The target was a bacterial S-adenosylmethionine decarboxylase.

Target sequence: MKKTKNYGKELIVDLHNCDPSTFSRKIIGRYFKELCKLIDMKRCELYWWDDYGLPPEKRQTKPHLKGTSAVQFIMTSNIVIHTLDILKNVYINIFSCKNFDAHKAMNFTKKWFRGNIVNYKVIERK

Starting minibinder sequence: GSVFEFTEEDRKIIAKVVKKFAKRQGKKVSLVTDPEELALAAQYLDPDLFDDDDDDDQLTVEGELEDGILAMTYKSAETKKVLLFAVKIEEN

Modelled complex:
Amino acid sequence: MKKTKNYGKELIVDLHNCDPSTFSRKIIGRYFKELCKLIDMKRCELYWWDDYGLPPEKRQTKPHLKGTSAVQFIMTSNIVIHTLDILKNVYINIFSCKNFDAHKAMNFTKKWFRGNIVNYKVIERK
Amino acid sequence: GSVFEFTEEDRKIIAKVVKKFAKRQGKKVSLVTDPEELALAAQYLDPDLFDDDDDDDQLTVEGELEDGILAMTYKSAETKKVLLFAVKIEEN
């Protein structure tokens, strides 16, 4: 019986107790750049979803809402991040049909945001 | 000069980038020229955009205004320019 080939894989990483000074668009943008160099992925468009450019009264203030989301598209799928300023949490998904070293990516992510890994998974995508 | 003043070379770069983006979207995409819409798009300009950092081109969607108008930046690794513009995505 032949094993079905996977389409690719996804790494999810949950970090707690991170350094919120690393949650700016500039620092997250550099993270995507350096991560993609590390795991040999070609960057496509980058999309931000946060309060940047909004007047103060429209910005989020609640701990579970105040933060930054972004998608870095790559040629072989995407990388998604969500940071929370007050909780000091970072959530990241790295999905690619091109193979990559998930432990290397995870260790880099931990060092970049200076947090603790509280959960991670490598998920095969069929 | 002013934000959104483009040389002929800048306009050629923006046209190529928008054409490639439209292909990926599978939709008609046009450059926004309305000054009021451009002024709103400028709110998304990050002061840190001018940091010199990298060998790769990067197209970024900075935010979405109403009705499918996207504020965008394009950083060219070759020229080190950061071009701020806006596009409208239309249903096919």

All structures and all effects of sequence changes described here were inferred by computation, and none was measured.

The first round tested E62S. Binder Glu62, in a loop, formed a salt bridge and a backbone hydrogen bond with target Arg25. Carrying E62S, the binder was predicted to attach about as firmly as before, and the mutation was not kept. Serine preserved the hydrogen bond but lost the salt bridge, suggesting that this charge pair was dispensable.

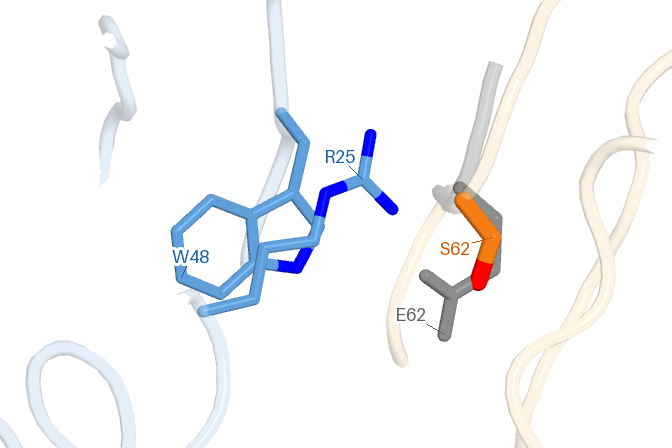
E62S near target Arg25 and Trp48, with the old side chain in gray, the new one in orange and target residues in blue. Each close-up shows one of several predicted models, with close polar atoms joined by dashes; the text follows the consensus of the predictions, so the two can differ.

Round 2 combined F21V+V61T. Phe21, in the binder's first helix, grazed target Glu45 and Tyr47, while Val61, in its second strand, paired backbone to backbone with target Leu46 and Trp48 and rested against Tyr47. The predicted binding outcome, relative to the parent sequence (the best design so far), was a large loss, and the pair was dropped. No reliable pose emerged. A smaller residue at 21 or a polar hydroxyl at 61 may have weakened packing around Tyr47.

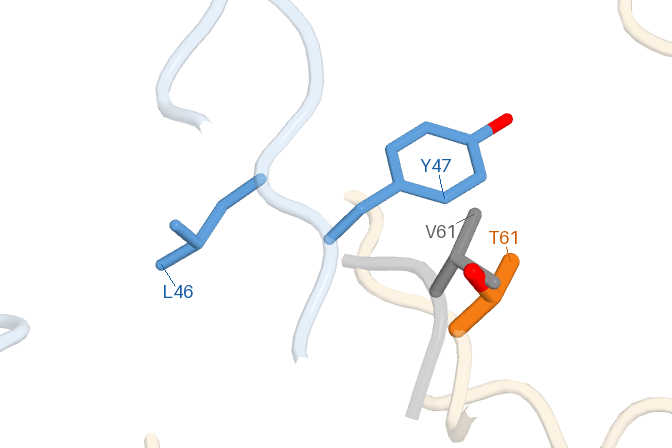
V61T beside target Leu46 and Tyr47.

Round 3 introduced D51E at a binder loop residue that formed salt bridges with target Lys26 and Arg30. The mutation was predicted to leave binding essentially unchanged and was not retained. The longer glutamate made no consistent contact with the target, so these particular salt bridges probably contributed little.

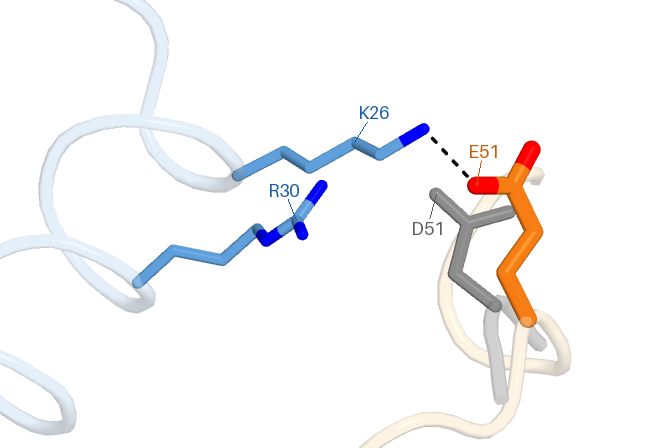
D51E with target Lys26 and Arg30.

Round 4 tested E62R, reversing the charge of the binder residue paired with target Arg25. With this mutation, the target was expected to be held far more weakly, and the parent sequence stood. The binder could not be placed with confidence. Since neutral serine had been tolerated, repulsion between the two arginines or the added bulk was a likelier cause than the missing salt bridge.

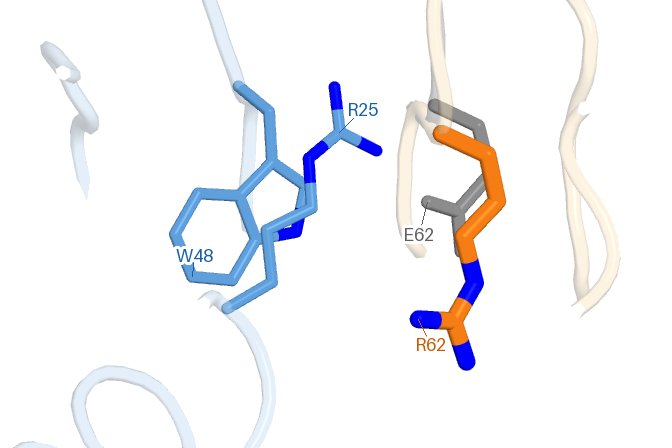
E62R with target Arg25 and Trp48.

Round 5 combined Y44W+D56E. Tyr44, in the binder's second helix, only brushed target Arg25 and Tyr52, and loop residue Asp56 formed a salt bridge with target Arg43. Carrying both mutations, the binder was predicted to attach more firmly, and it became the parent sequence. Trp44 lay against target Tyr52, Gly53 and Leu54, Glu56 kept the salt bridge, and binder Asp55 gained one with target Lys37. The broad indole plausibly covered the target loop better, although this round did not separate the two mutations.

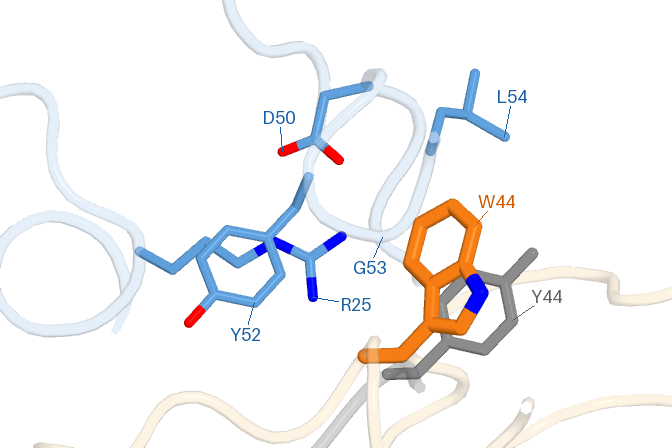
Y44W with target Arg25, Asp50, Tyr52, Gly53 and Leu54.

Round 6 tested Q43K+Q58M. Gln43, in the binder's second helix, lightly touched target Tyr52 and Gly53, while Gln58, in the second strand, hydrogen-bonded to target Arg43 and the backbone of Cys44. The computed outcome against the parent sequence was a gain in binding, and both were carried forward. Lys43 remained peripheral, whereas Met58 packed against target Arg43 and Glu45. Elsewhere, the Asp55 salt bridge disappeared, as did a contact between binder Asp48 and target Lys26. Methionine may have suited the aliphatic stems of those charged side chains, but neither mutation was tested alone.

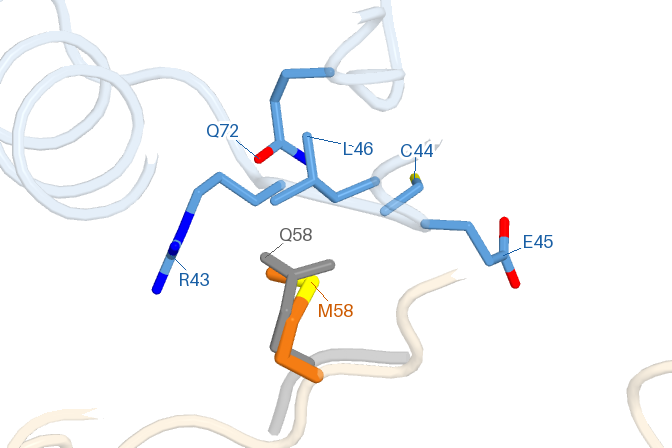
Q58M with target Arg43, Cys44, Glu45, Leu46 and Gln72.

Round 7 introduced W44F. In the parent sequence, Trp44 made a backbone hydrogen bond to target Arg25 and spanned the target loop from Asp50 to Leu54. The mutation was predicted to give a much poorer binder and was discarded. Phe44 packed only against Gly53. Together with the sparse contacts of the original tyrosine, this suggested that a single aromatic ring was too small to cover the loop.

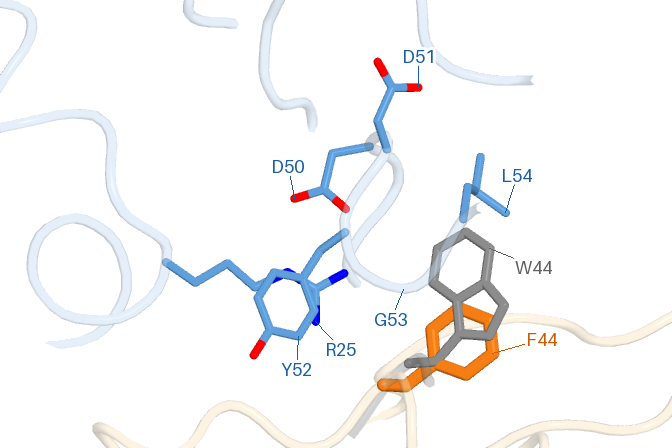
W44F with target Arg25 and the loop from Asp50 to Leu54.

Round 8 paired two binder loop mutations, D46L+L49N. Asp46 had rested on target Tyr52, and Leu49 on target Arg25 and Trp48. With this pair, the modelled hold on the target was far weaker, and neither was kept. Leu46 still met Tyr52, but Asn49 merely skimmed Lys26. Binder Asp51 switched its salt bridge from target Lys26 to Lys33, which binder Asp54 now also touched. Loss of nonpolar packing at 49 was a plausible cause, though a changed loop shape from either mutation could have contributed.

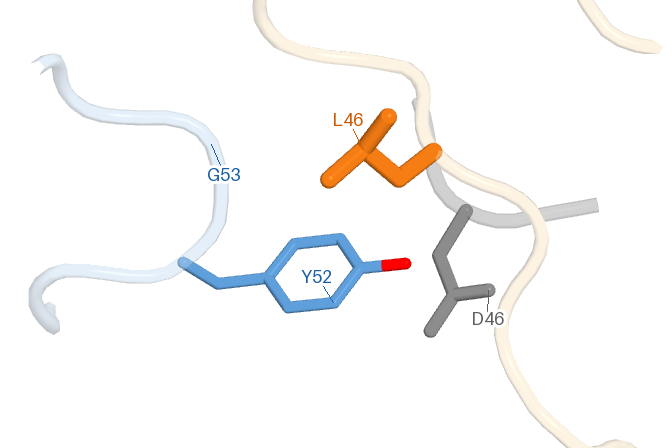
D46L near target Tyr52 and Gly53, with the old binder superimposed on the new pose.

Round 9 tested W44F+T60V, altering the binder tryptophan that covered the target loop and the strand threonine that packed against target Leu46. Carrying these, the binder was predicted to attach much less firmly, and the parent sequence was retained. No dependable pose was found. W44F had already been very unfavorable alone, so little could be concluded about valine at 60.

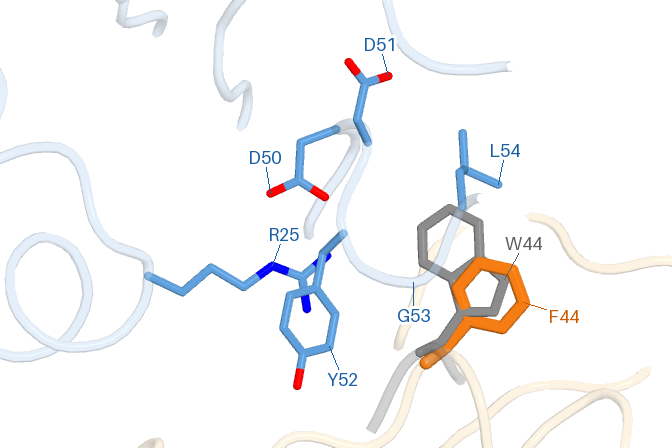
W44F alongside target Arg25, Asp50, Asp51, Tyr52, Gly53 and Leu54.

Round 10 combined W44A+D46N at two binder residues that both contacted target Tyr52, with Trp44 also covering the surrounding loop. The predicted outcome was a large loss of binding relative to the parent sequence, and the pair was set aside. The modelled complex was too uncertain to assign contacts. Removal of the indole probably sufficed to explain the result, leaving the effect of Asn46 unresolved.

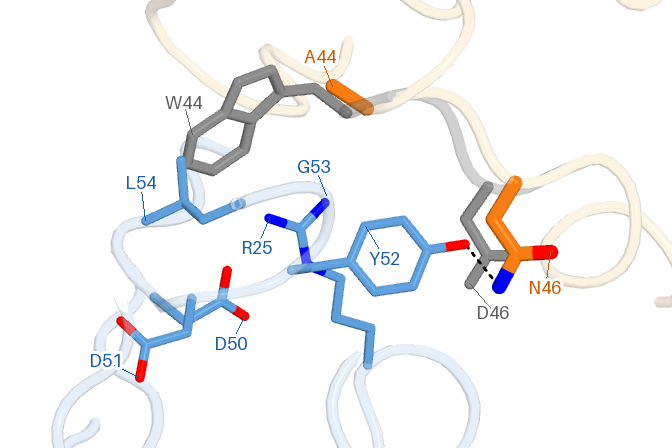
W44A+D46N with target Arg25 and residues Asp50 to Leu54.

Round 11 introduced E56R at the binder glutamate that formed a salt bridge with target Arg43. Against the parent sequence, this was predicted to yield a far poorer binder, and it was not adopted. Again there was no trustworthy pose. Aspartate and glutamate had both paired with Arg43, whereas arginine would be expected to repel it and neighboring Lys42.

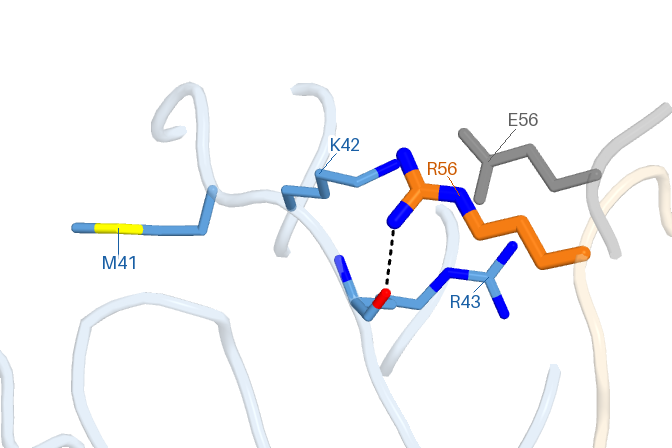
E56R with target Met41, Lys42 and Arg43.

Round 12 tested R24S+K43R. Arg24, in the binder's first helix, packed against target Glu45 and formed a salt bridge with it, while Lys43 made glancing contact with target Tyr52 and Gly53. With these mutations, the target was expected to be held more weakly, so the parent sequence stayed. Ser24 had no persistent contact, and the binder's new Arg43 packed against Gly53. The lost pairing with Glu45 seemed the likelier cause, although it was not isolated.

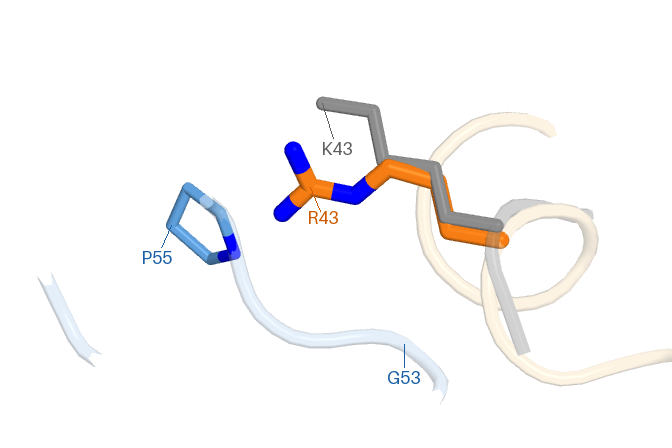
K43R near target Gly53 and Pro55.

Round 13 introduced V61Q at the binder strand residue that hydrogen-bonded to the backbone of target Leu46 and Trp48 and lay against Tyr47. Carrying V61Q, the binder was predicted to attach far less firmly, and valine was retained. Gln61 made the same contacts, so these did not explain the result. Valine's combination of strand preference and nonpolar surface may have mattered, since neither glutamine nor the earlier threonine offered both.

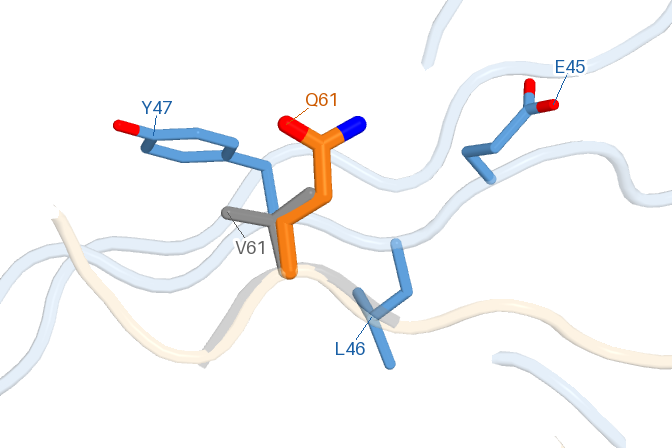
V61Q with target Glu45, Leu46 and Tyr47.

Round 14 tested T60S, removing a methyl group from the binder strand residue that rested on target Leu46. The computed binding outcome was a gain over the parent sequence, and the mutation was carried forward. Ser60 still touched Leu46 and added a hydrogen bond to target Trp48. The less hindered hydroxyl may have been freer to orient toward this partner.

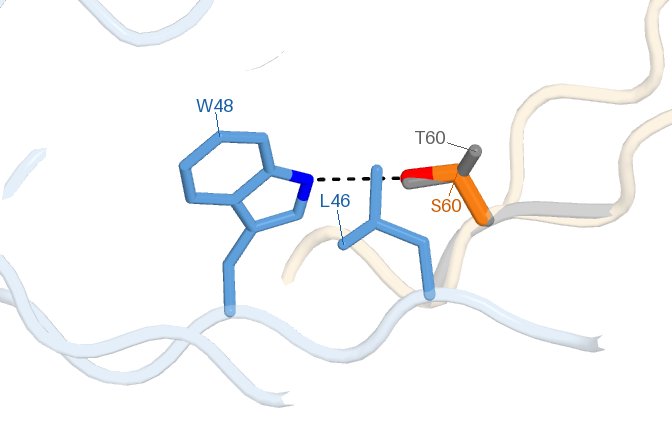
T60S with target Leu46 and Trp48.

Round 15 introduced G63P in the loop just beyond the binder's second strand, where Gly63 had no stable contact with the target. The mutation was predicted to give a better binder than the parent sequence and was adopted. Pro63 packed against target Trp48 and Trp49, although binder Glu62 lost its backbone hydrogen bond to target Arg25. The proline ring probably supplied a nonpolar surface for the tryptophans and may also have stiffened the loop.

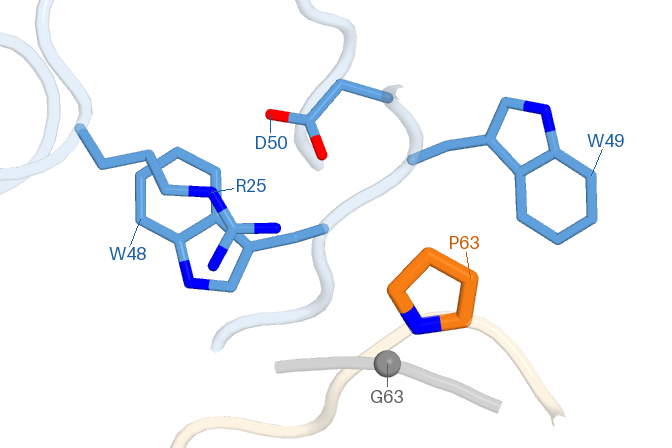
G63P with target Arg25, Trp48, Trp49 and Asp50.

Round 16 combined D53T+E56L in the binder's acidic loop, where Asp53 formed a salt bridge with target Lys33 and Glu56 with target Arg43. With both mutations, the predicted hold on the target was much weaker, and they were discarded. Neither new residue kept a steady contact. Removing two negative charges facing a basic surface probably accounted for the loss, though their separate shares were unknown.

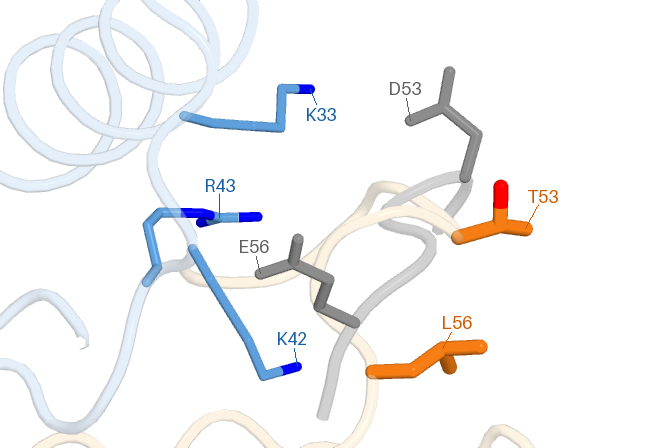
D53T+E56L with target Lys33, Lys42 and Arg43.

The best design was that of round 15, carrying Q43K+Y44W+D56E+Q58M+T60S+G63P. It had a confidently modelled interface and was predicted to bind far better than the starting design.

Final sequence: GSVFEFTEEDRKIIAKVVKKFAKRQGKKVSLVTDPEELALAAKWLDPDLFDDDDDEDMLSVEPELEDGILAMTYKSAETKKVLLFAVKIEEN

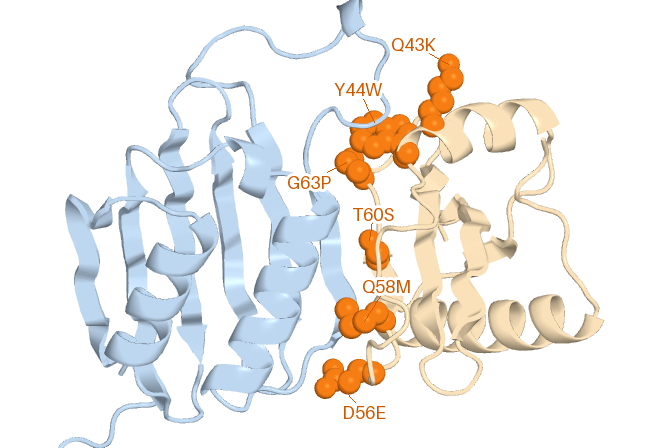
The final complex, with the target in pale blue, the binder in pale orange and side chains that differ from the start as orange spheres.

Overall, the predictions favored a binder strand paired with the target strand, with binder Leu59 and Val61 hydrogen-bonded to the backbone of target Leu46 and Trp48. Along and just beyond this strand, they favored valine at 61 against Tyr47, a small hydroxyl at 60 for Trp48, and proline at 63 against Trp48 and Trp49. They also favored tryptophan at binder position 44 to cover the target loop from Asp50 to Leu54. Support for binder Met58 against target Arg43, Leu49 against Arg25 and Arg24 opposite Glu45 came only from paired mutations.

The target's basic surface was best matched by acidic binder residues, particularly at 56 opposite Arg43 and possibly at 53 opposite Lys33, while the salt bridges from 51 and 62 appeared individually dispensable. The predictions argued against arginine at binder position 56 or 62, a smaller side chain at 44, a polar one at 61, and removing the charges at 53 and 56 together.